The target is a DUF4274 domain-containing protein from Anaerolineae, possibly a single domain of it.

Target sequence: MKNMKRSREKASRESGQSLPMPEQRKRLLIERTFTQHEFDRISLGLIAHEMEDKWFVFAEDMQVNFHRSWTGHCIYQIRLEKRDEEYAVAEAWVNRDQEQYRNNDDDYDIALLFFLIDNFLLGKNTPFPLRGDLPENLPKGIYQHNVSGTAHPEIKTKKK

Starting nanobody, numbered sequentially along the chain: QVQLQESGGGLVQAGGSLRLSCAGSGRDFAIFDIAWFRQAPGKEREFVSSIGPNGSWKVYRDSVKGRFTIARDNAANAVYLQMNSLKPEDTAVYYCAAIDPDFIDFYWGQGTQVTVSS

Folding the sequences together gives this model.
């Protein structure tokens, strides 16, 4: 019998490295809702098991924390609120500490956050967002592998 | 911060082989994607090959596929590029680079010269 990837365990703060979101952070303006089924899957988070698993995600008290798995830096946080039969993003934050995370393009960060939620937490197939400022000679897939360890179809984020 | 040093370059006849080494030091070399680039005189630096942290994810430029093999040894903090069936157009300075997991920044080595004579 081949060893397959583990069944999905609920992640907790202790399931990986988790440094706090720094004071240098910025609110992302997001309008998105999730069904009960989607919320249940998001609440399971994501545990990094291999070197190529670049993200660690865990939920506490309706807050979902997105960490780079091997440094522990918190890149995104969202707080969800139940509204009728759905769950809405009430707050979303991105790390803006230049010593931890050097992106400052909010549209890219919104796209990457949605990619992580859609593909890693919800099992969808959203294209991977590319930053608009990538080097021209960078081969296809290397940026995505560095950021997420994946090989989804890629899409360039638009300039503002 | 990571520091990289390439070695193994030299002069070789067309059809020959060389093995390049990229020795890493500093924090967490094993968690970086490592890539080889090359630059011929008067040309832009171009991608050659890359390898992920656990060594299973590998990418090659089309023109070197089947001739070059990338491998890593995290216990030795090293990445290797085995170059077989070398051609004069492979002549360049070869650089290794570590790709920062949180940025699109590269940490570059000093380079090693590969010269393939016809």
């Amino acid at each position: 019998m081949k060893n397959m990837k583990r069944s999905r365990e609920k992640a907790s703060r202790e399931s990986g490295q988790s440094l706090p979101m720094p004071e240098q952070r910025k609110r992302l303006l997001i309008e998105r809702t999730f069904t009960q089924h989607e919320f249940d899957r998001i609440s399971l988070g994501l545990i990094a098991h291999e070197m190529e698993d670049k993200w660690f995600v865990f939920a506490e008290d309706m807050q979902v924390n997105f960490h780079r798995s091997w440094t522990g830096h918190c890149i995104y946080q969202i707080r969800l609120e139940k509204r009728d039969e759905e769950y809405a993003v009430a707050e979303a934050w991105v790390n803006r500490d230049q010593e931890q995370y050097r992106n400052n393009d909010d549209d890219y960060d919104i796209a990457l956050l949605f990619f992580l939620i859609d593909n890693f937490l919800l099992g969808k197939n959203t294209p991977f967002p590319l930053r608009g400022d990538l080097p021209e000679n960078l081969p296809k897939g290397i940026y995505q592998h560095n950021v997420s360890g994946t090989a989804h179809p890629e899409i360039k984020t638009k300039k503002k | 911060q990571v520091q990289l040093q390439e070695s193994g370059g030299g002069l070789v006849q067309a059809g020959g082989s060389l093995r390049l080494s990229c020795a890493g030091s500093g924090r967490d070399f094993a968690i970086f994607d490592i890539a080889w680039f090359r630059q011929a005189p008067g040309k832009e630096r171009e991608f050659v090959s890359s390898i992920g942290p656990n060594g299973s994810w590998k990418v090659y430029r089309d023109s070197v596929k089947g001739r070059f093999t990338i491998a890593r040894d995290n216990a030795a903090n090293a990445v290797y590029l085995q170059m077989n069936s070398l051609k004069p157009e492979d002549t360049a300075v070869y650089y290794c680079a570590a790709i920062d997991p949180d940025f699109i920044d590269f940490y570059w080595g000093q380079g090693t010269q590969v010269t393939v004579s016809s």

All structures and outcomes below are computed, and none has been checked by experiment.

## Variant 1: P53I, D102S and D105Y

With P53I in CDR2 and D102S and D105Y in CDR3, the variant ranks far worse than the starting nanobody. Originally, P53 rests against the target's M51 and E52, while D102 and D105 form salt bridges with the target's R68 and R102. The variant cannot be placed reliably. Losing the charge pairs is a plausible cause, but the three edits cannot be separated.

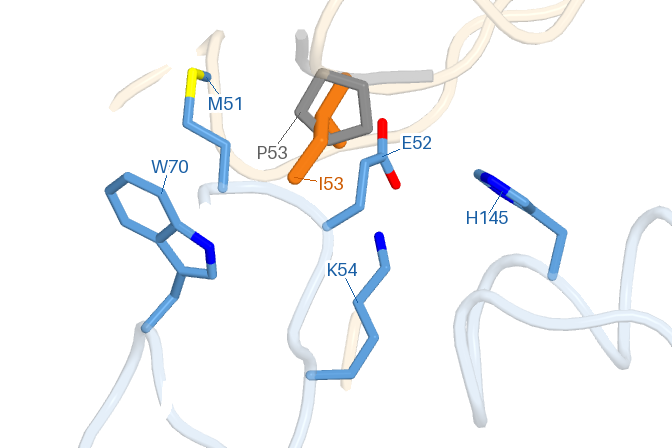
P53I near the target's M51, E52 and K54, with the old side chain gray, the new one orange and target residues blue. Only one of the repeated predictions is pictured each time, with dashes for its possible hydrogen bonds; the text follows the consensus of the predictions, so the two can differ.

## Variant 2: I104V

I104V, in CDR3, leaves computed binding about level. Isoleucine touches the target's R131, and the shorter valine keeps no consistent contact. That touch apparently contributes little, and the starting nanobody remains the working design.

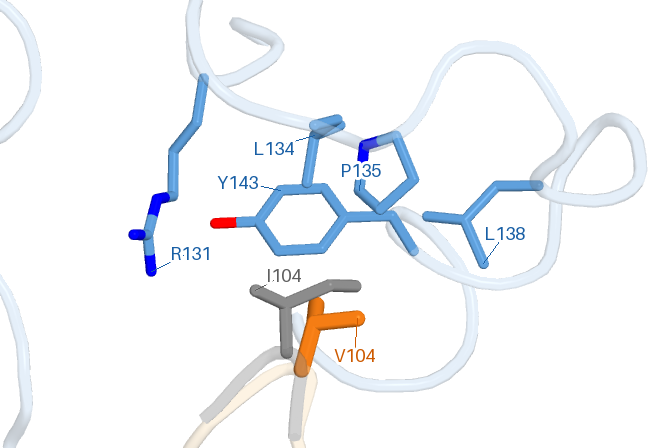
I104V with the target's R131, L134 and L138.

## Variant 3: W57T

The CDR2 edit W57T is predicted to weaken binding sharply and is dropped. Tryptophan lies against the target's I142 and H145, whereas the threonine variant has no dependable pose. A small polar side chain probably cannot cover this helical surface as an aromatic ring does.

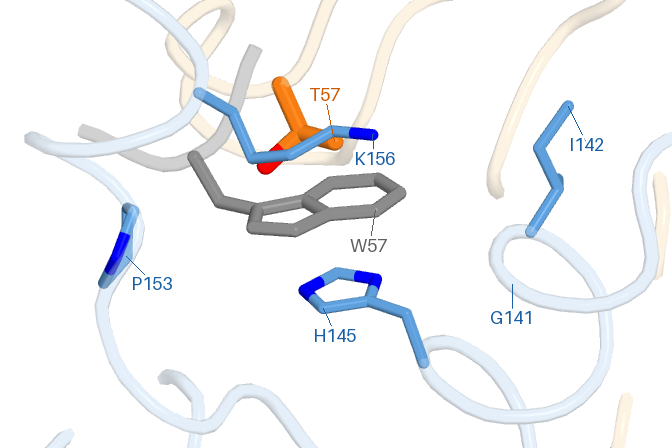
W57T beside the target's G141, I142 and H145.

## Variant 4: P101K

P101K, in CDR3, ranks worse and is not kept. Proline only grazes the target's R68 and N146, and with lysine the placement becomes uncertain. The edit may cost the loop some rigidity, or bring an unwelcome positive charge close to R68.

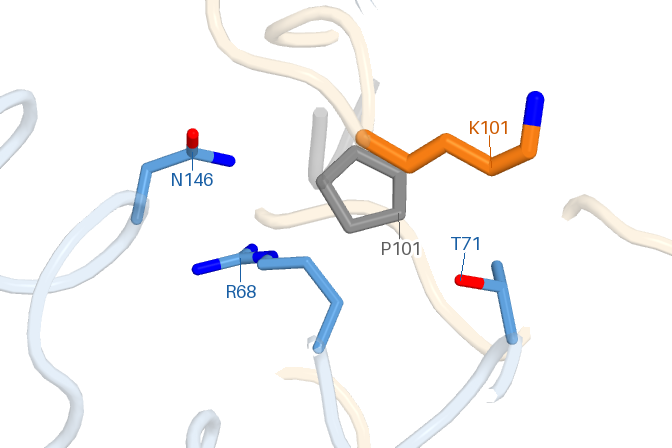
P101K near the target's R68, T71 and N146.

## Variant 5: I104F

With I104F, the modelled interaction gets stronger. Where isoleucine meets only the target's R131, phenylalanine settles among its L134, L138, I142, Y143 and N146. The larger ring seems to reach a mostly hydrophobic patch in this pose.

Elsewhere, the binder's D102 gains a hydrogen bond to the target's T71, although the salt bridge from binder D33 to target K54 is lost. The working design now carries I104F.

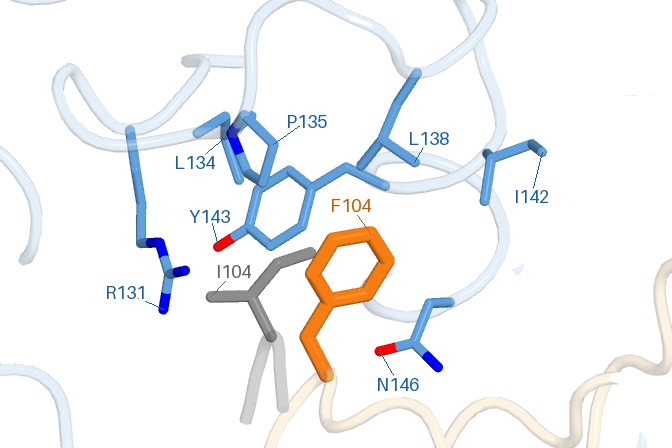
I104F with the target's R131, L134, L138, I142 and Y143.

## Variant 6: I99F

I99F, also in CDR3, makes no appreciable difference to predicted binding. Isoleucine skims the target's I142 and N146, while phenylalanine presses against L138 and Y143. The binder's D33 regains its salt bridge, but its F104 loses L138 and its D102 loses the hydrogen bond to T71. Gains and losses may cancel, with the two rings competing for one patch, and I99 stays.

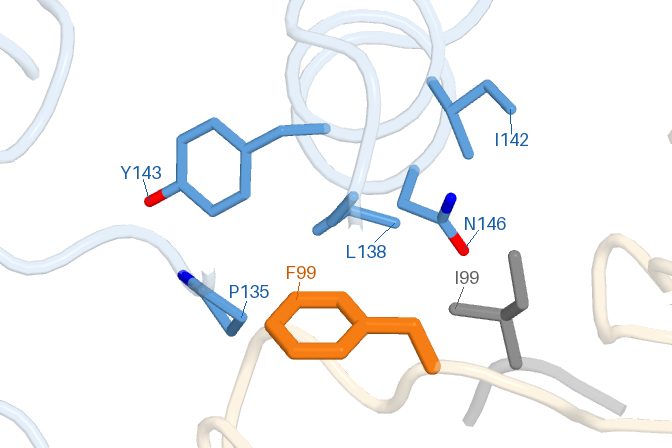
I99F with the target's L138, I142, Y143 and N146.

## Variant 7: D102Y

Computed binding drops steeply with D102Y, which is rejected. The aspartate forms a salt bridge with the target's R68 and a hydrogen bond with T71, and the tyrosine variant yields no trustworthy pose. This single edit suggests that the site needs a compact, negatively charged group opposite the arginine.

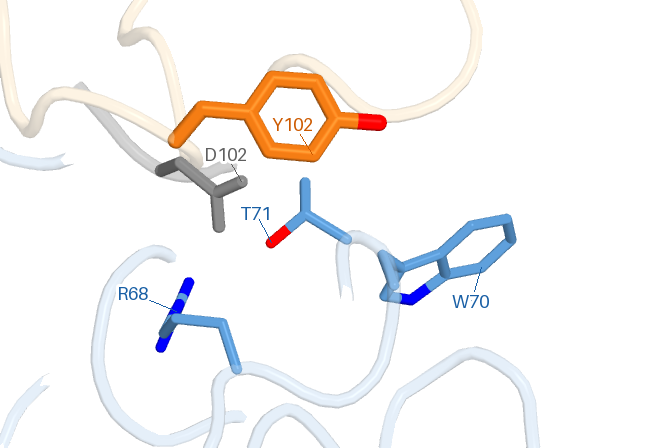
D102Y near the target's R68, W70 and T71.

## Variant 8: P53D, F103L and F104L

Together, P53D, F103L and F104L rank far worse, and the pose shifts. At binder position 53, aspartate loses proline's contacts with the target's M51 and E52, perhaps repelled by the glutamate. L103 retains phenylalanine's contacts with target Q100 and R102 but not E99. L104 leaves the patch around target L138 for R68 and V147. No single edit can be blamed, and none is kept.

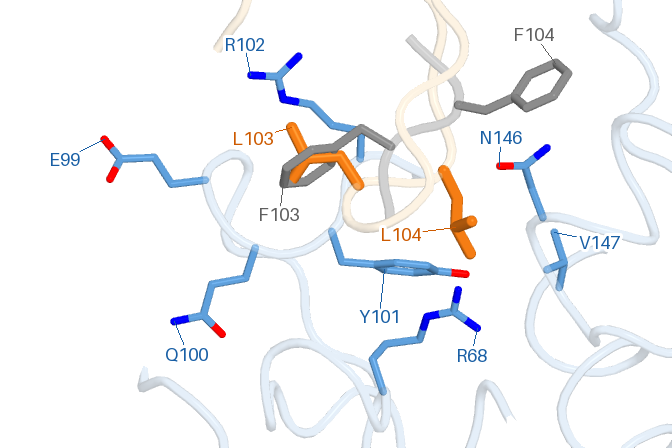
F103L and F104L with the target's R68, Q100, R102 and V147.

## Variant 9: W57F

W57F is expected to help. Tryptophan touches the target's I142 and H145, while phenylalanine keeps H145, and the nearby binder residue V59 now meets target P139. Given the result with threonine, an aromatic ring seems to matter here, and the smaller ring may let the surfaces sit closer. W57F joins I104F in the working design.

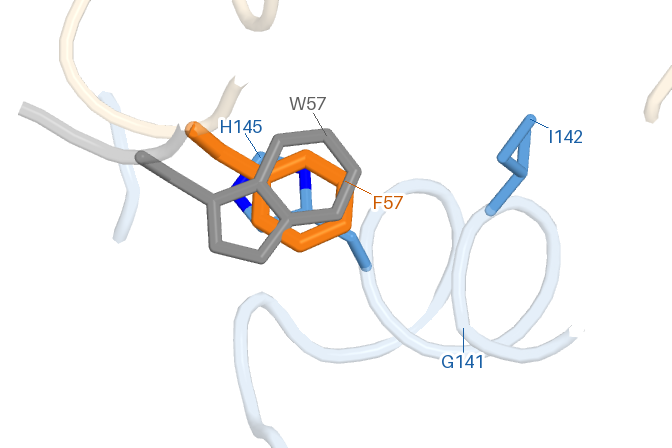
W57F beside the target's G141, I142 and H145.

## Variant 10: N54G, F103G and F104V

The combination of N54G, F103G and F104V is predicted to strengthen binding, with a shift in pose. In CDR2, G54 keeps the backbone hydrogen bond to the target's E52 but gives up asparagine's side-chain contacts. In CDR3, F103 lies along target Q100, Y101 and R102, whereas glycine merely brushes R102. V104 leaves the hydrophobic patch and sits loosely by target R131, D133 and P135.

These lost contacts do not explain the gain, though smaller residues may let the loops settle differently. The advantage of F104 seems to depend on its surroundings. All three edits enter the working design, with the credit undivided.

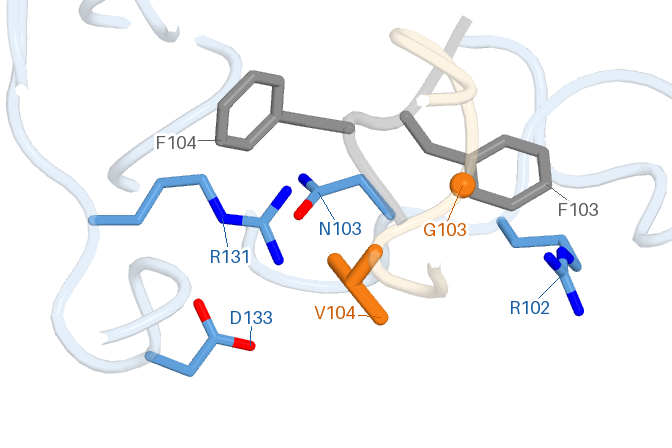
F103G and F104V near the target's R102, R131 and D133, with the old binder laid onto the new pose.

## Variant 11: I31L

The CDR1 edit I31L ranks about the same as the working design. Both side chains lean on the target's W70, which appears to accept either hydrophobic shape. I31 is retained.

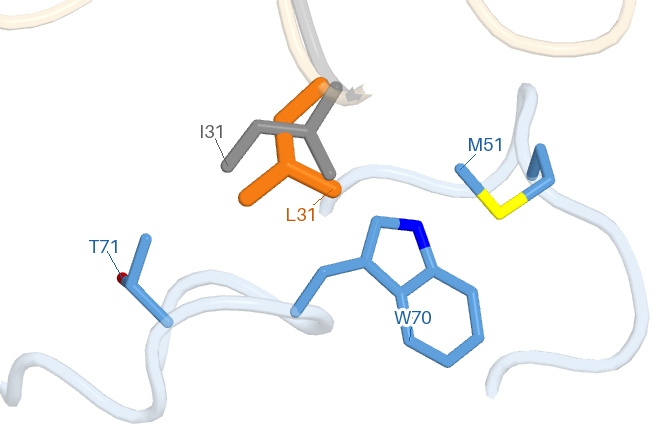
I31L with the target's M51, W70 and T71.

## Variant 12: P53W, S56R and D102Y

The modelled interaction gets much weaker with P53W, S56R and D102Y, and all are discarded. Beforehand, the binder's P53 contacts target M51, E52 and K54, its S56 lies at the edge of E52, and its D102 pairs with R68. Afterwards, no reliable placement emerges. D102Y is very damaging alone in variant 7 and could account for this, so little can be concluded about the CDR2 edits.

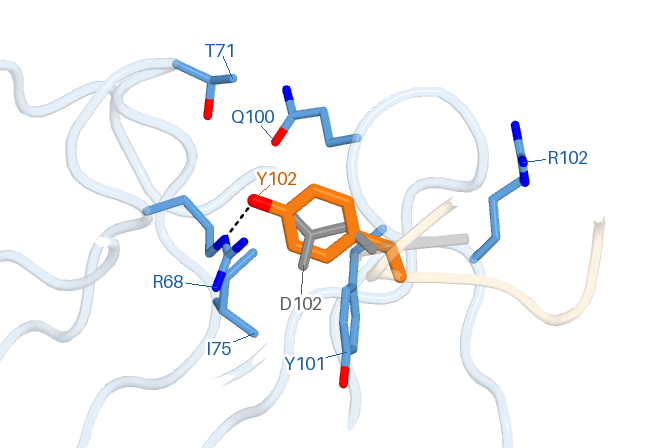
D102Y near the target's R68, Y101 and R102.

## Variant 13: G52S

Computed binding goes up with G52S in CDR2. The binder's glycine hardly reaches the target's E52 and H145, but serine hydrogen-bonds to that glutamate. The binder's S56 gains a hydrogen bond to it too, and its D33 no longer sits close to the like charge. A small hydroxyl donor appears well matched to the target's carboxylate, and G52S is carried forward.

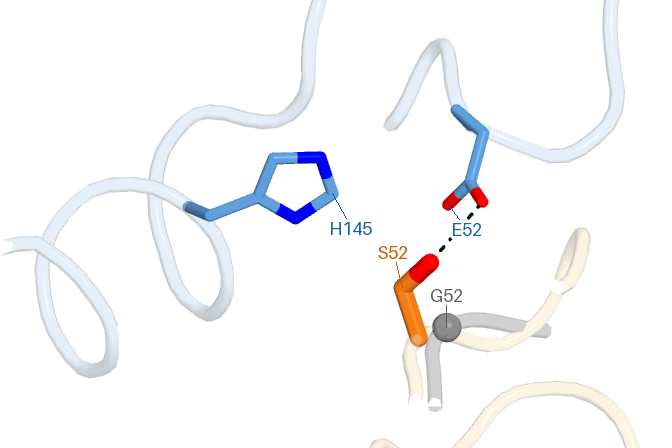
G52S with the target's E52 and H145.

## Variant 14: S52E

S52E is expected to hurt badly, so serine stays. The binder's new glutamate hydrogen-bonds to the target's H145, but replaces the bond to target E52 with a close approach between negative charges. The framework residues F37 and F47 also lose contact with target L138. Repulsion and added bulk probably outweigh the new bond.

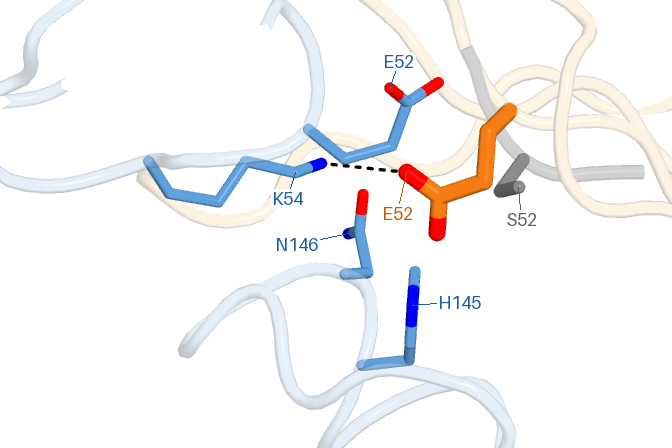
S52E with the target's E52, K54 and H145.

## Variant 15: G103N

G103N ranks far worse and is set aside. Glycine's backbone hydrogen-bonds to the target's R131, while asparagine bonds to the target's R102 instead. The binder's D100 loses its salt bridge with that arginine, and its F37 and V59 lose target L138 and P139. Although the earlier pose accommodates phenylalanine here, the present one may need glycine's small size or flexibility.

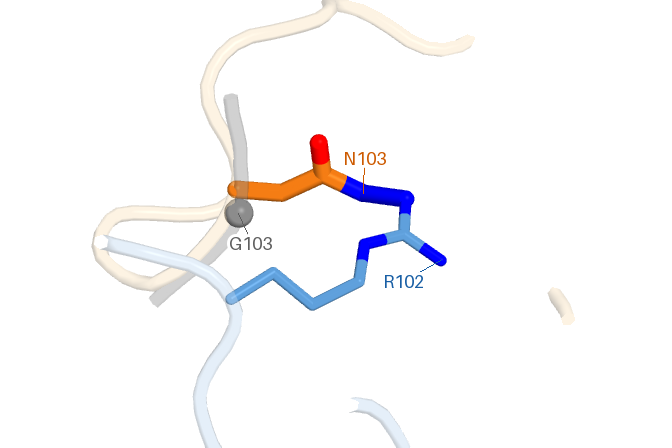
G103N beside the target's R102.

## Variant 16: I31M, S56N and I99L

I31M, S56N and I99L together are predicted to weaken binding and are not adopted. M31 keeps the contact with the target's W70 and adds T71. N56 keeps the backbone hydrogen bond to target E52 but lacks serine's side-chain bond. L99 loses isoleucine's hold on target N146, and the binder's F106 parts from Y143. Any of these losses could contribute.

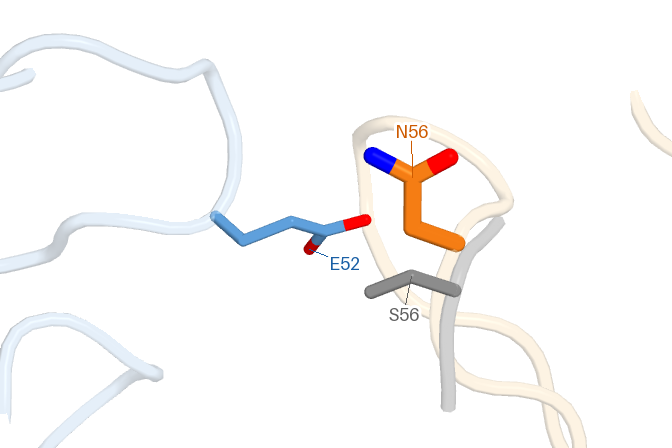
S56N beside the target's E52.

## Variant 17: I31P, F106I and Y107L

With I31P, F106I and Y107L, computed binding falls a long way. P31 still touches the target's W70. In CDR3, however, F106 lies against target P135, E136, L138 and Y143, and Y107 hydrogen-bonds to target R102, while neither replacement holds a lasting contact. Losing the aromatic residues is the likelier cause, though no variant isolates it. The working design is unchanged.

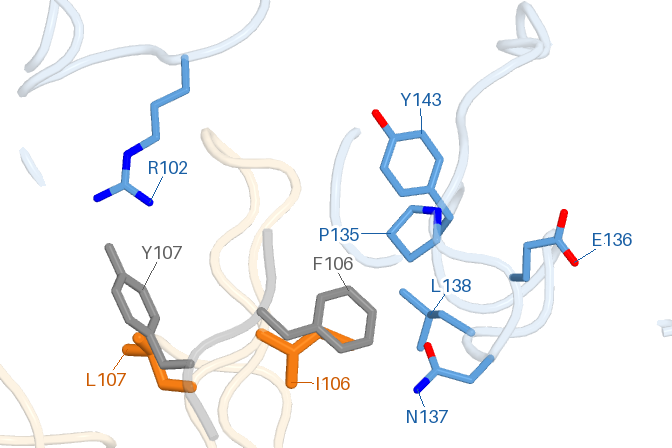
F106I and Y107L with the target's R102, P135, L138 and Y143.

## What the predictions favor

The best design overall is variant 13, which carries G52S, N54G, W57F, F103G and I104V. It ranks far better than the starting nanobody, and its interface is predicted with confidence.

Final sequence: QVQLQESGGGLVQAGGSLRLSCAGSGRDFAIFDIAWFRQAPGKEREFVSSISPGGSFKVYRDSVKGRFTIARDNAANAVYLQMNSLKPEDTAVYYCAAIDPDGVDFYWGQGTQVTVSS

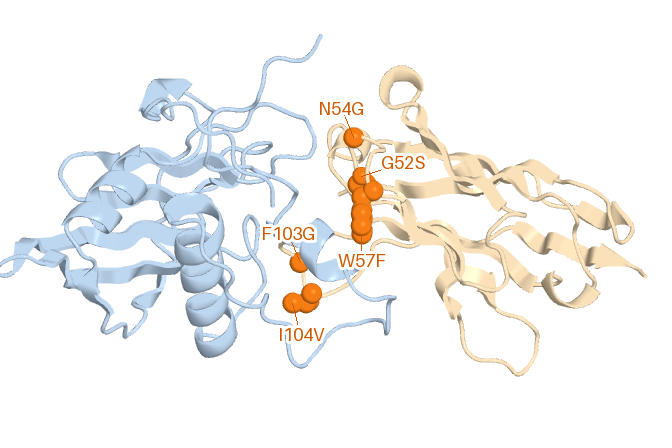
The final complex, with the target pale blue, the binder pale orange and the side chains that differ from the start as orange spheres.

The predictions favor a binder that matches the target's charged residues. Binder D102 pairs with target R68, D100 with R102, and D33 with K54, though only D102 is tested alone. Around the target's E52, they favor small hydrogen-bond donors: serines at binder positions 52 and 56, supported by the loop's backbone.

The target's surface from L138 to H145 takes hydrophobic and aromatic side chains. Phenylalanine is the best residue tried at binder position 57, and F37, F47, V59 and F106 extend the coverage. Position 31 accepts isoleucine or leucine against target W70. In CDR3, the predictions favor keeping P101 and, in the final pose, G103, while the preference at 104 appears to vary with context.

The clearest things to avoid are a negative charge at binder position 52, a small polar residue in place of the ring at 57, lysine at 101, loss of the aspartate at 102, and asparagine in place of G103. Replacing P53, F106 or Y107 also accompanies large predicted losses, but only alongside other edits, so the case for preserving them is less certain.